The target is a DUF5110 domain-containing protein from Prevotella.

Target sequence: MDAYANLHIVVGKTIAVKGKASKAYFTIEPDEDDVYDKSYKVYNAHFNGVSVQYSTYAYADVLYLTINKEDYHINDYDGACDSHIKNLRHQYKKTKTGEILTLTCTKDIPLFSDNSNRRVILKKGSVLTFNVKK

Starting minibinder sequence: MSEELEKELEEFKKILREKLKKKGVAKEDRKAILFQVQVIFQHLSMRSDSPEEAMEKAKEFEAIMLKEVAEAKLKNKEEVKAFLKEVDSKARKL

This is the structural model for those sequences.
Amino acid sequence: MDAYANLHIVVGKTIAVKGKASKAYFTIEPDEDDVYDKSYKVYNAHFNGVSVQYSTYAYADVLYLTINKEDYHINDYDGACDSHIKNLRHQYKKTKTGEILTLTCTKDIPLFSDNSNRRVILKKGSVLTFNVKK
Amino acid sequence: MSEELEKELEEFKKILREKLKKKGVAKEDRKAILFQVQVIFQHLSMRSDSPEEAMEKAKEFEAIMLKEVAEAKLKNKEEVKAFLKEVDSKARKL
């Protein structure tokens, strides 16, 4: 899998992350009967200074950003309509050799740390692209 | 992930699957919980500076997961969602 970013992240000051991931992994896991569930996916990508994990499993979508070993997240485990993760638009496009997932921030999205009172803002217009082949 | 960490993941998933079955957890809920193990192992692998650090954190996560499984009811969708959220939060603090 290849991954690409054009992110603007407010951590006190704005950090820009643009370009291709240095590492990227995609996983679909089969169930106990070796049946693959396409709704159970995880995308991992490492960019310069920022790691990203996006997962679509377990009754929730979850986004993590890791910056300086601090994890910031947003999720919809509660399914509440006030969840800021609904402002992370996901679009799937079938390709000849696989699938492209594009995540677009339609508004500023706050991500929260469980380890501190800190949060980061993923700015409106930030984009993550995951190009899964085969 | 390193080959060592991949082997640990598969071994732990086998152990966890049996404990969830004995607890009477529904098949689709076992699938979600086992997939969370995959997600967390990948996260720990991506954030760690070395395979040794990743393995150490993975074993800490295994202990967290086993404790949460022992304490949880996991009888309906809402209990499973709360469990997944709680485990995710604790694992990301590692």
């Amino acid at each position: 899998m290849d991954a690409y970013a054009n992110l603007h992240i407010v951590v006190g000051k704005t950090i820009a992350v643009k370009g291709k991931a240095s590492k990227a992994y995609f996983t679909i896991e089969p169930d106990e009967d070796d049946v693959y569930d396409k709704s159970y996916k995880v995308y991992n990508a490492h960019f310069n200074g920022v790691s990203v994990q996006y997962s679509t499993y377990a009754y929730a979508d979850v986004l993590y950003l890791t910056i300086n070993k601090e994890d910031y997240h947003i999720n919809d485990y509660d399914g509440a309509c006030d969840s800021h993760i609904k402002n992370l638009r996901h679009q799937y496009k079938k390709t000849k050799t696989g699938e492209i997932l594009t995540l677009t921030c339609t508004k500023d999205i706050p991500l929260f740390s469980d380890n501190s009172n800190r949060r980061v803002i993923l700015k409106k217009g930030s984009v993550l692209t995951f190009n899964v082949k085969k | 992930m390193s080959e060592e960490l991949e082997k640990e993941l598969e071994e732990f998933k086998k152990i966890l699957r049996e404990k969830l079955k004995k607890k009477g957890v529904a098949k689709e809920d076992r699938k979600a919980i086992l997939f969370q193990v995959q997600v967390i192992f990948q996260h720990l692998s991506m954030r760690s500076d070395s395979p040794e650090e990743a393995m150490e954190k993975a074993k800490e996560f295994e202990a967290i997961m086993l404790k949460e499984v022992a304490e949880a009811k996991l009888k309906n969708k809402e209990e499973v969602k709360a469990f997944l959220k709680e485990v995710d939060s604790k694992a990301r603090k590692l």

All structures here are computer models, and the effects on binding are predicted from them rather than measured.

Round 1 edits the binder's helix 2 with F35→V and Q36→G. F35 lies against the target's E29, Y40, K41, V42 and Y57, while Q36 only grazes target Y57 and Y77. The result is a large predicted loss against the starting design, which remains the running best. The variant cannot be placed reliably on the target. Valine probably fills too little of the ring's space, and glycine may loosen the helix.

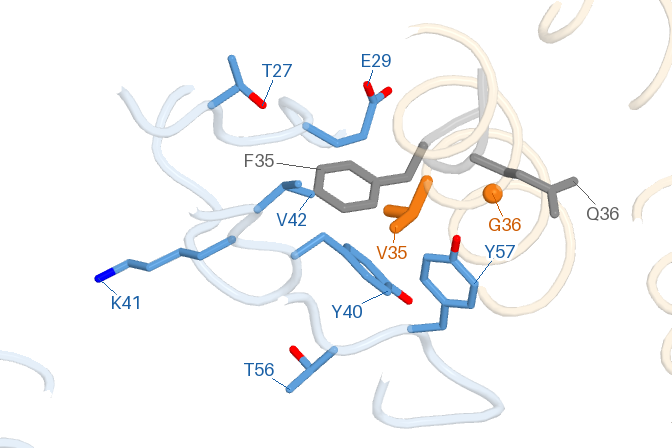
F35→V and Q36→G near target Y40, V42 and Y57, with old side chains gray, new ones orange and target residues blue. The close-ups each come from a single predicted structure, whose polar contacts are dashed; only those that persist from model to model count as bonds in the text.

Round 2 pairs F35→V with K85→F in helix 4, where the lysine rests on target Y77 and forms a salt bridge with target D78. This design ranks far lower, again without a trustworthy binding position. The repeated edit casts suspicion on losing F35, although the missing charge pair could also matter.

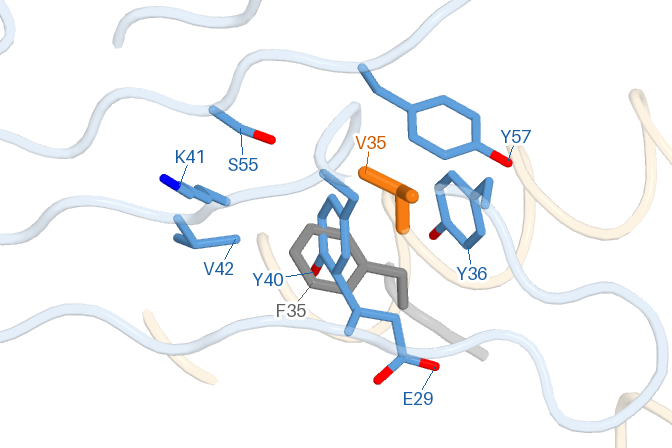
F35→V beside target E29, Y40, V42 and Y57.

Round 3 tries V39→L and Q42→R in helix 2. V39 touches target V42 and S55 and has a backbone hydrogen bond with target Q53, while Q42 hydrogen-bonds to target T27 and N44. A large predicted loss follows, and the modelled complex is too uncertain to read. Both replacements are longer, so they may crowd the helix off the target's strands.

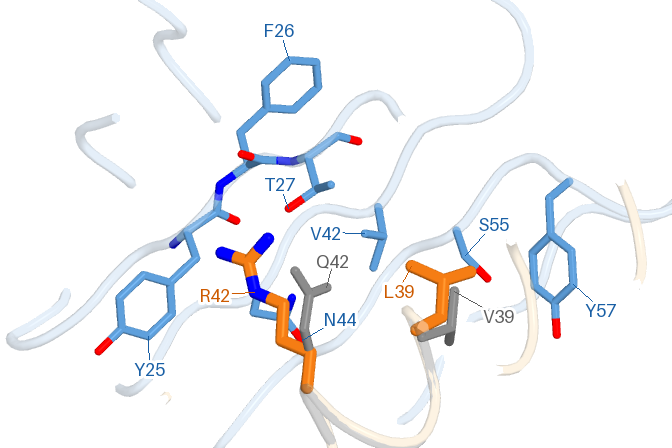
V39→L and Q42→R, overlaid on the earlier pose, near target T27, V42, N44 and S55.

Round 4 combines F35→Q, at the ring beside target Y40 and Y57, with K77→L, at a helix 4 lysine leaning on target Y59. The variant ranks far lower and finds no convincing fit. A flexible, polar glutamine is probably a poor substitute for a broad hydrophobic ring, though the leucine's effect cannot be separated out.

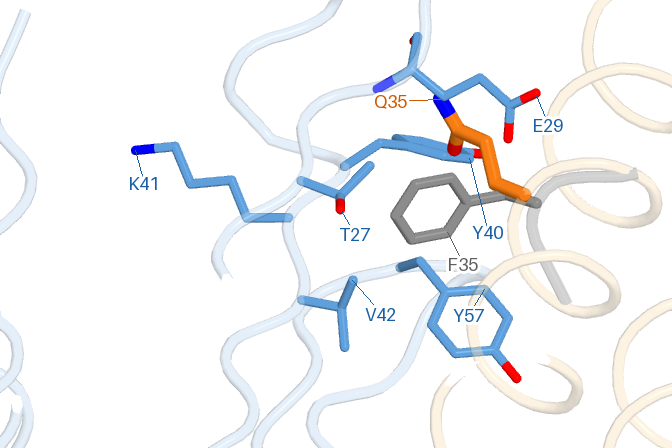
F35→Q, overlaid on the earlier pose, among target Y40, K41, V42 and Y57.

Round 5 makes Q36→S and K77→F, changing the residue that skims target Y57 and Y77 and the one beside target Y59. Predicted binding is essentially unchanged, and neither edit is kept. S36 has no lasting contact, while F77 still meets target Y59. Apparently neither the glutamine nor the lysine's charge is essential, which points further toward F35 in rounds 1 and 4.

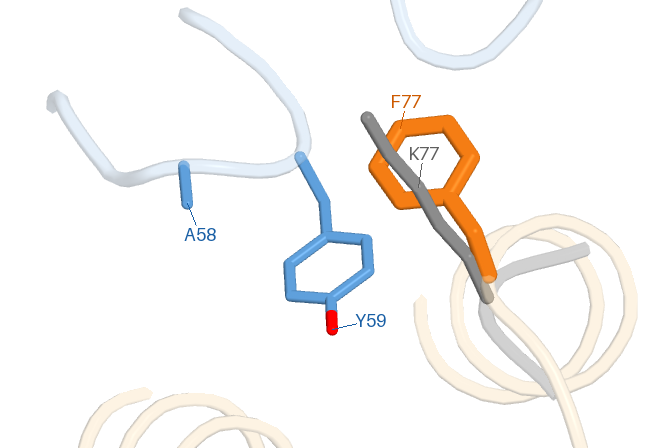
K77→F next to target A58 and Y59.

Round 6 brings K27→N and Q36→P to helix 2. K27 forms a salt bridge with target D33, and Q36 has only its glancing contacts. The predicted loss is large, with no dependable placement of the binder. Since serine was tolerated at position 36, proline probably does harm by disrupting the helical backbone. Removing the positive charge may add to the cost.

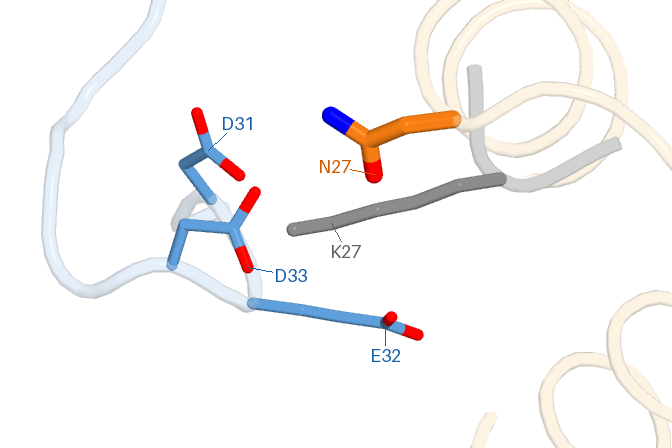
K27→N near target D31, E32 and D33.

Round 7 introduces H43→R in helix 2 and A63→V in helix 3. H43 hydrogen-bonds to target D71, and A63 has no regular partner on the target. The design ranks higher and becomes the running best, carrying both edits forward. R43 forms a salt bridge with target D71, hydrogen-bonds to target Q53 and lies against target Y64. Binder R92 also trades its hydrogen bond to target Q53 for bonds to target Y64 and H73. Arginine's reach and charge plausibly explain the gain, but V63, though still off the interface, could contribute.

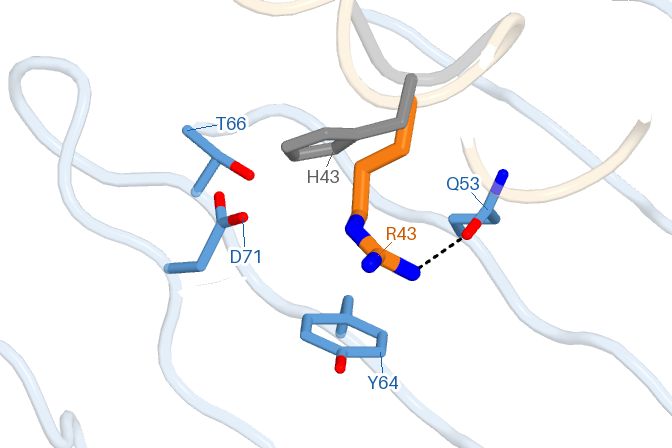
H43→R among target Q53, Y64, T66 and D71.

Round 8 changes helix 4 with L84→R and R92→F. L84 nestles among target Y57, Y59 and Y77, while R92 bonds with target Y64, H73, D114 and N115. Against the new running best, this is a large predicted loss. R84 hydrogen-bonds to target Y77 but leaves target Y59, and F92 touches a broad patch without any of arginine's polar bonds. The likely lesson is that contact alone is insufficient when a charge enters an aromatic cluster and a hydrophobic ring enters a polar site.

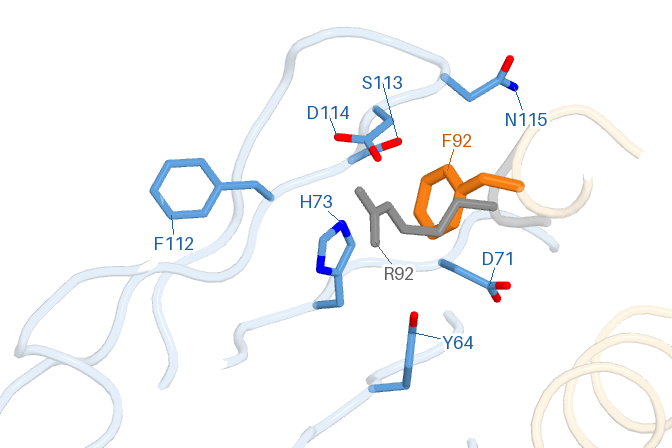
R92→F beside target Y64, D71, H73 and D114.

Round 9 tests R17→K in helix 1 and E28→D in helix 2. R17 makes a salt bridge with target E32, and E28 brushes target Y40. The ranking is about level, so the running best stays. K17 no longer holds the target, and D28 sits near the like charge of target E32. Both changes look unfavorable, so the contacts do not explain this tolerance.

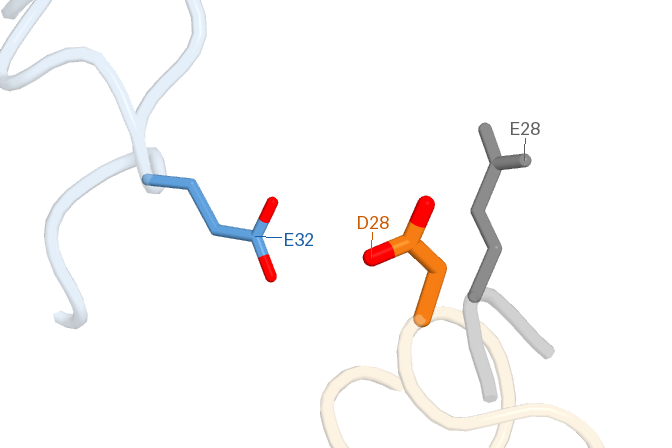
E28→D near target E32.

Round 10 applies K31→Q in helix 2 and D49→Q in a binder loop. K31 lies along target D31 and Y40 and pairs with target D37, while D49 pairs with target K69. The design ranks far lower. Q31 keeps some packing and hydrogen-bonds to the backbone of target E29, but Q49 loses touch with the target. Both original salt bridges are gone, suggesting that neutral amides cannot replace one or both charges.

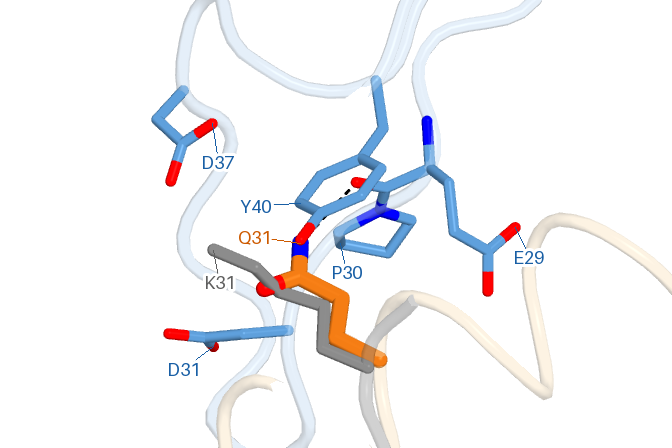
K31→Q among target E29, D31, D37 and Y40.

Round 11 uses F35→Y and D49→E, altering the ring against target Y40, V42 and Y57 and the acid paired with target K69. The prediction is a large loss, and no reliable complex emerges. The site around position 35 may have no room for an added hydroxyl, or the longer acid may be misaligned. Even conservative edits can be costly.

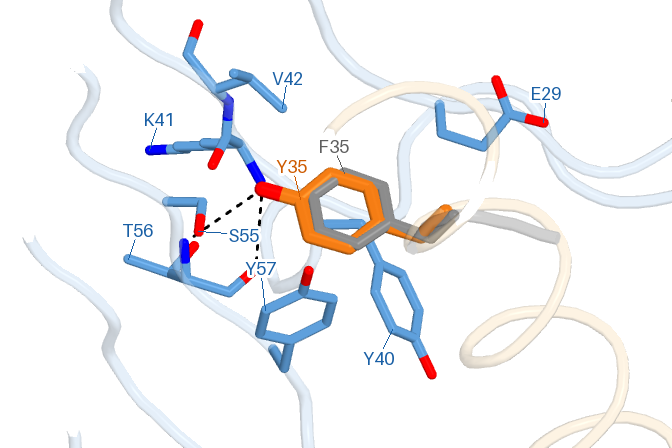
F35→Y beside target E29, Y40, V42, S55 and Y57.

Round 12 makes R47→D in helix 2 and K85→P in helix 4. R47 touches target T66 and pairs with target D71, while K85 engages target Y77 and D78. This variant ranks far lower, with its position on the target unresolved. Aspartate would be expected to repel target D71, and proline both removes a charge and may distort its helix.

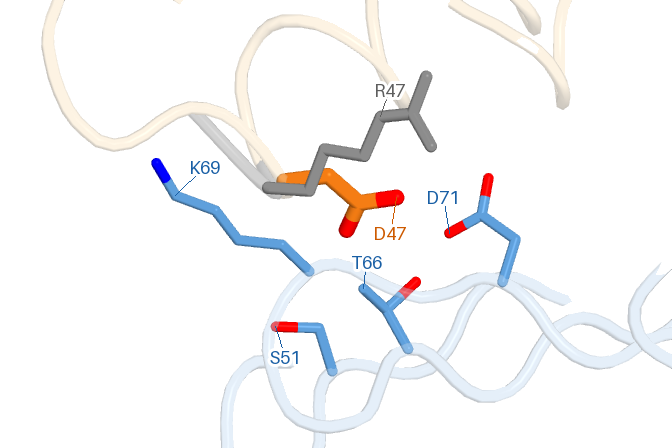
R47→D, overlaid on the earlier pose, near target T66, K69 and D71.

Round 13 combines K31→M and M46→I in helix 2. K31 supplies the salt bridge to target D37, and M46 stretches across target N44, A45, H46 and S51. A large predicted loss results. M31 hardly reaches the target, I46 keeps only target N44 and H46, and binder K27 and R30 lose their salt bridges. Position 31 may need its charge to anchor the acidic loop, while branched isoleucine may cover the strand less well than methionine.

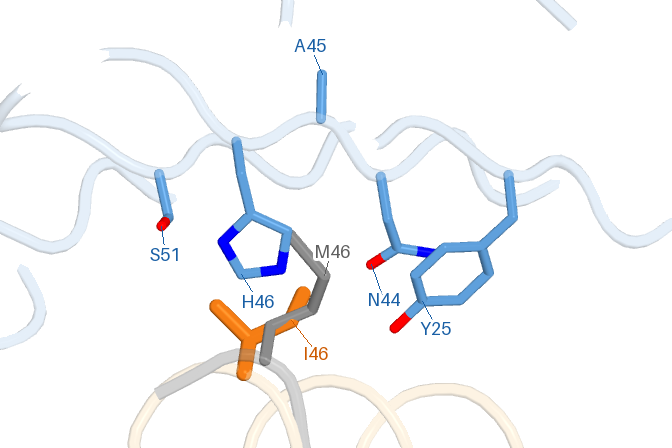
M46→I against target N44, A45, H46 and S51.

Round 14 edits neighbors in helix 2 with Q38→L and V39→A. Q38 touches target E29, and V39 contacts target V42, S55 and Q53. The pair gives a predicted gain, and both edits join the running best. L38 lies against target T27 as well as E29, A39 retains the backbone hydrogen bond with target Q53, and binder F35 now also reaches target S55. A smaller residue at 39 may let the helix settle while leucine adds packing. That would fit round 3, though neither edit is tested alone.

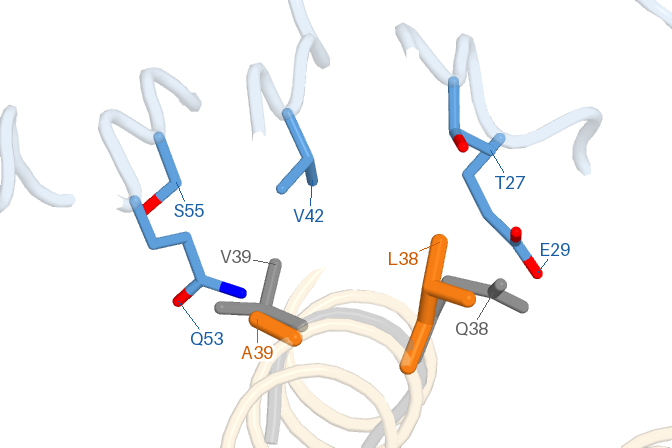
Q38→L and V39→A near target T27, E29, V42, Q53 and S55.

Round 15 replaces two helix 2 arginines through R30→L and R47→Y. They form salt bridges with target E32 and D71, respectively. The design ranks far below the updated running best. L30 makes no stable contact, Y47 keeps only target T66, and binder K13 and R17 lose their salt bridges too. Weaker charge matching with the target's acids is the probable cause.

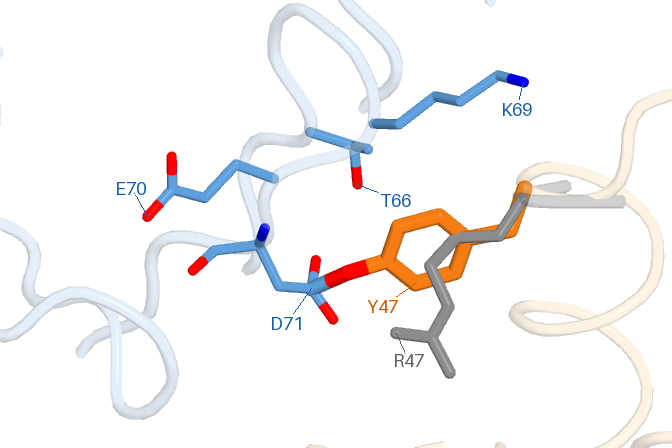
R47→Y beside target T66, K69, E70 and D71.

Round 16 tries L38→R and Q42→E. L38 rests on target T27 and E29, while Q42 sits against target Y25 and N44 and hydrogen-bonds to target T27 and N44. The outcome is a predicted loss. R38 adds a salt bridge to target E29, and E42 keeps the hydrogen bonds but loses its packing against target N44. The contacts explain little here, though stripping water from the new charges may cost more than the bridge returns.

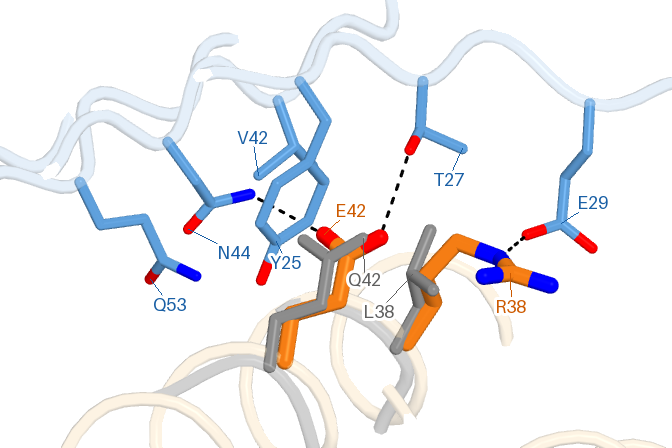
L38→R and Q42→E near target Y25, T27, E29 and N44.

Round 17 places K77→E and L84→E in helix 4, where K77 touches target Y59 and L84 sits among target Y57, Y59 and Y77. The variant ranks far lower and is set aside. E77 still meets target Y59, but E84 retains only target Y77, and binder K31 loses its bridge to target D37. As in round 8, the tyrosine cluster seems to suit leucine better than a charged residue. Extra negative charge may also be unwelcome on this acidic target.

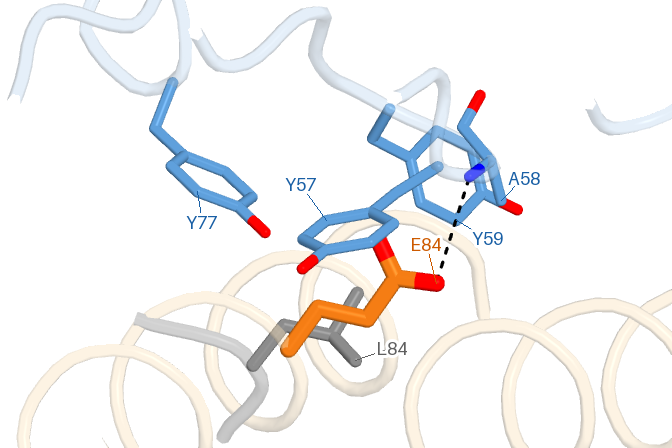
L84→E among target Y57, Y59 and Y77.

The best design overall is the one from round 14, carrying Q38→L, V39→A, H43→R and A63→V. It ranks far higher than the start, and its interface is predicted with confidence.

Final sequence: MSEELEKELEEFKKILREKLKKKGVAKEDRKAILFQVLAIFQRLSMRSDSPEEAMEKAKEFEVIMLKEVAEAKLKNKEEVKAFLKEVDSKARKL

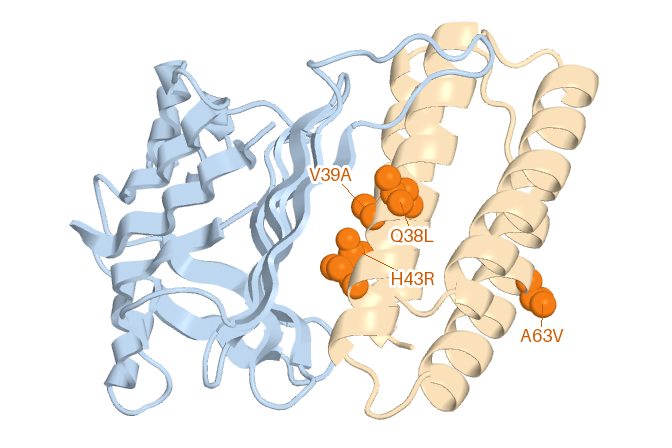
The whole final complex, with the target pale blue, the binder pale orange and the side chains that differ from the start as orange spheres.

The predictions favor a binder that lays helix 2 across the target's strands, with phenylalanine at 35, leucine at 38, a small residue at 39, neutral glutamine at 42 and flexible methionine at 46. On helix 4, they favor leucine at 84 against the target's tyrosines. Around this packing, long positive side chains are preferred: binder K27, R30 and K31 face the acidic loop from target D31 to D37, R43 bonds to target Q53 and Y64, R47 pairs with target D71, K85 with target D78, and R92 with target D114. Binder D49 supplies the opposite charge for target K69.

Binder positions 17, 28, 36 and 77 appear to allow some variation. The predictions argue against replacing F35, enlarging position 39, putting charge at 38, 42 or 84, removing the charges at 31, 47, 49 or 92, and placing proline or glycine in the contacting helices. Because every edit came with a partner, each of these single-position preferences remains an inference.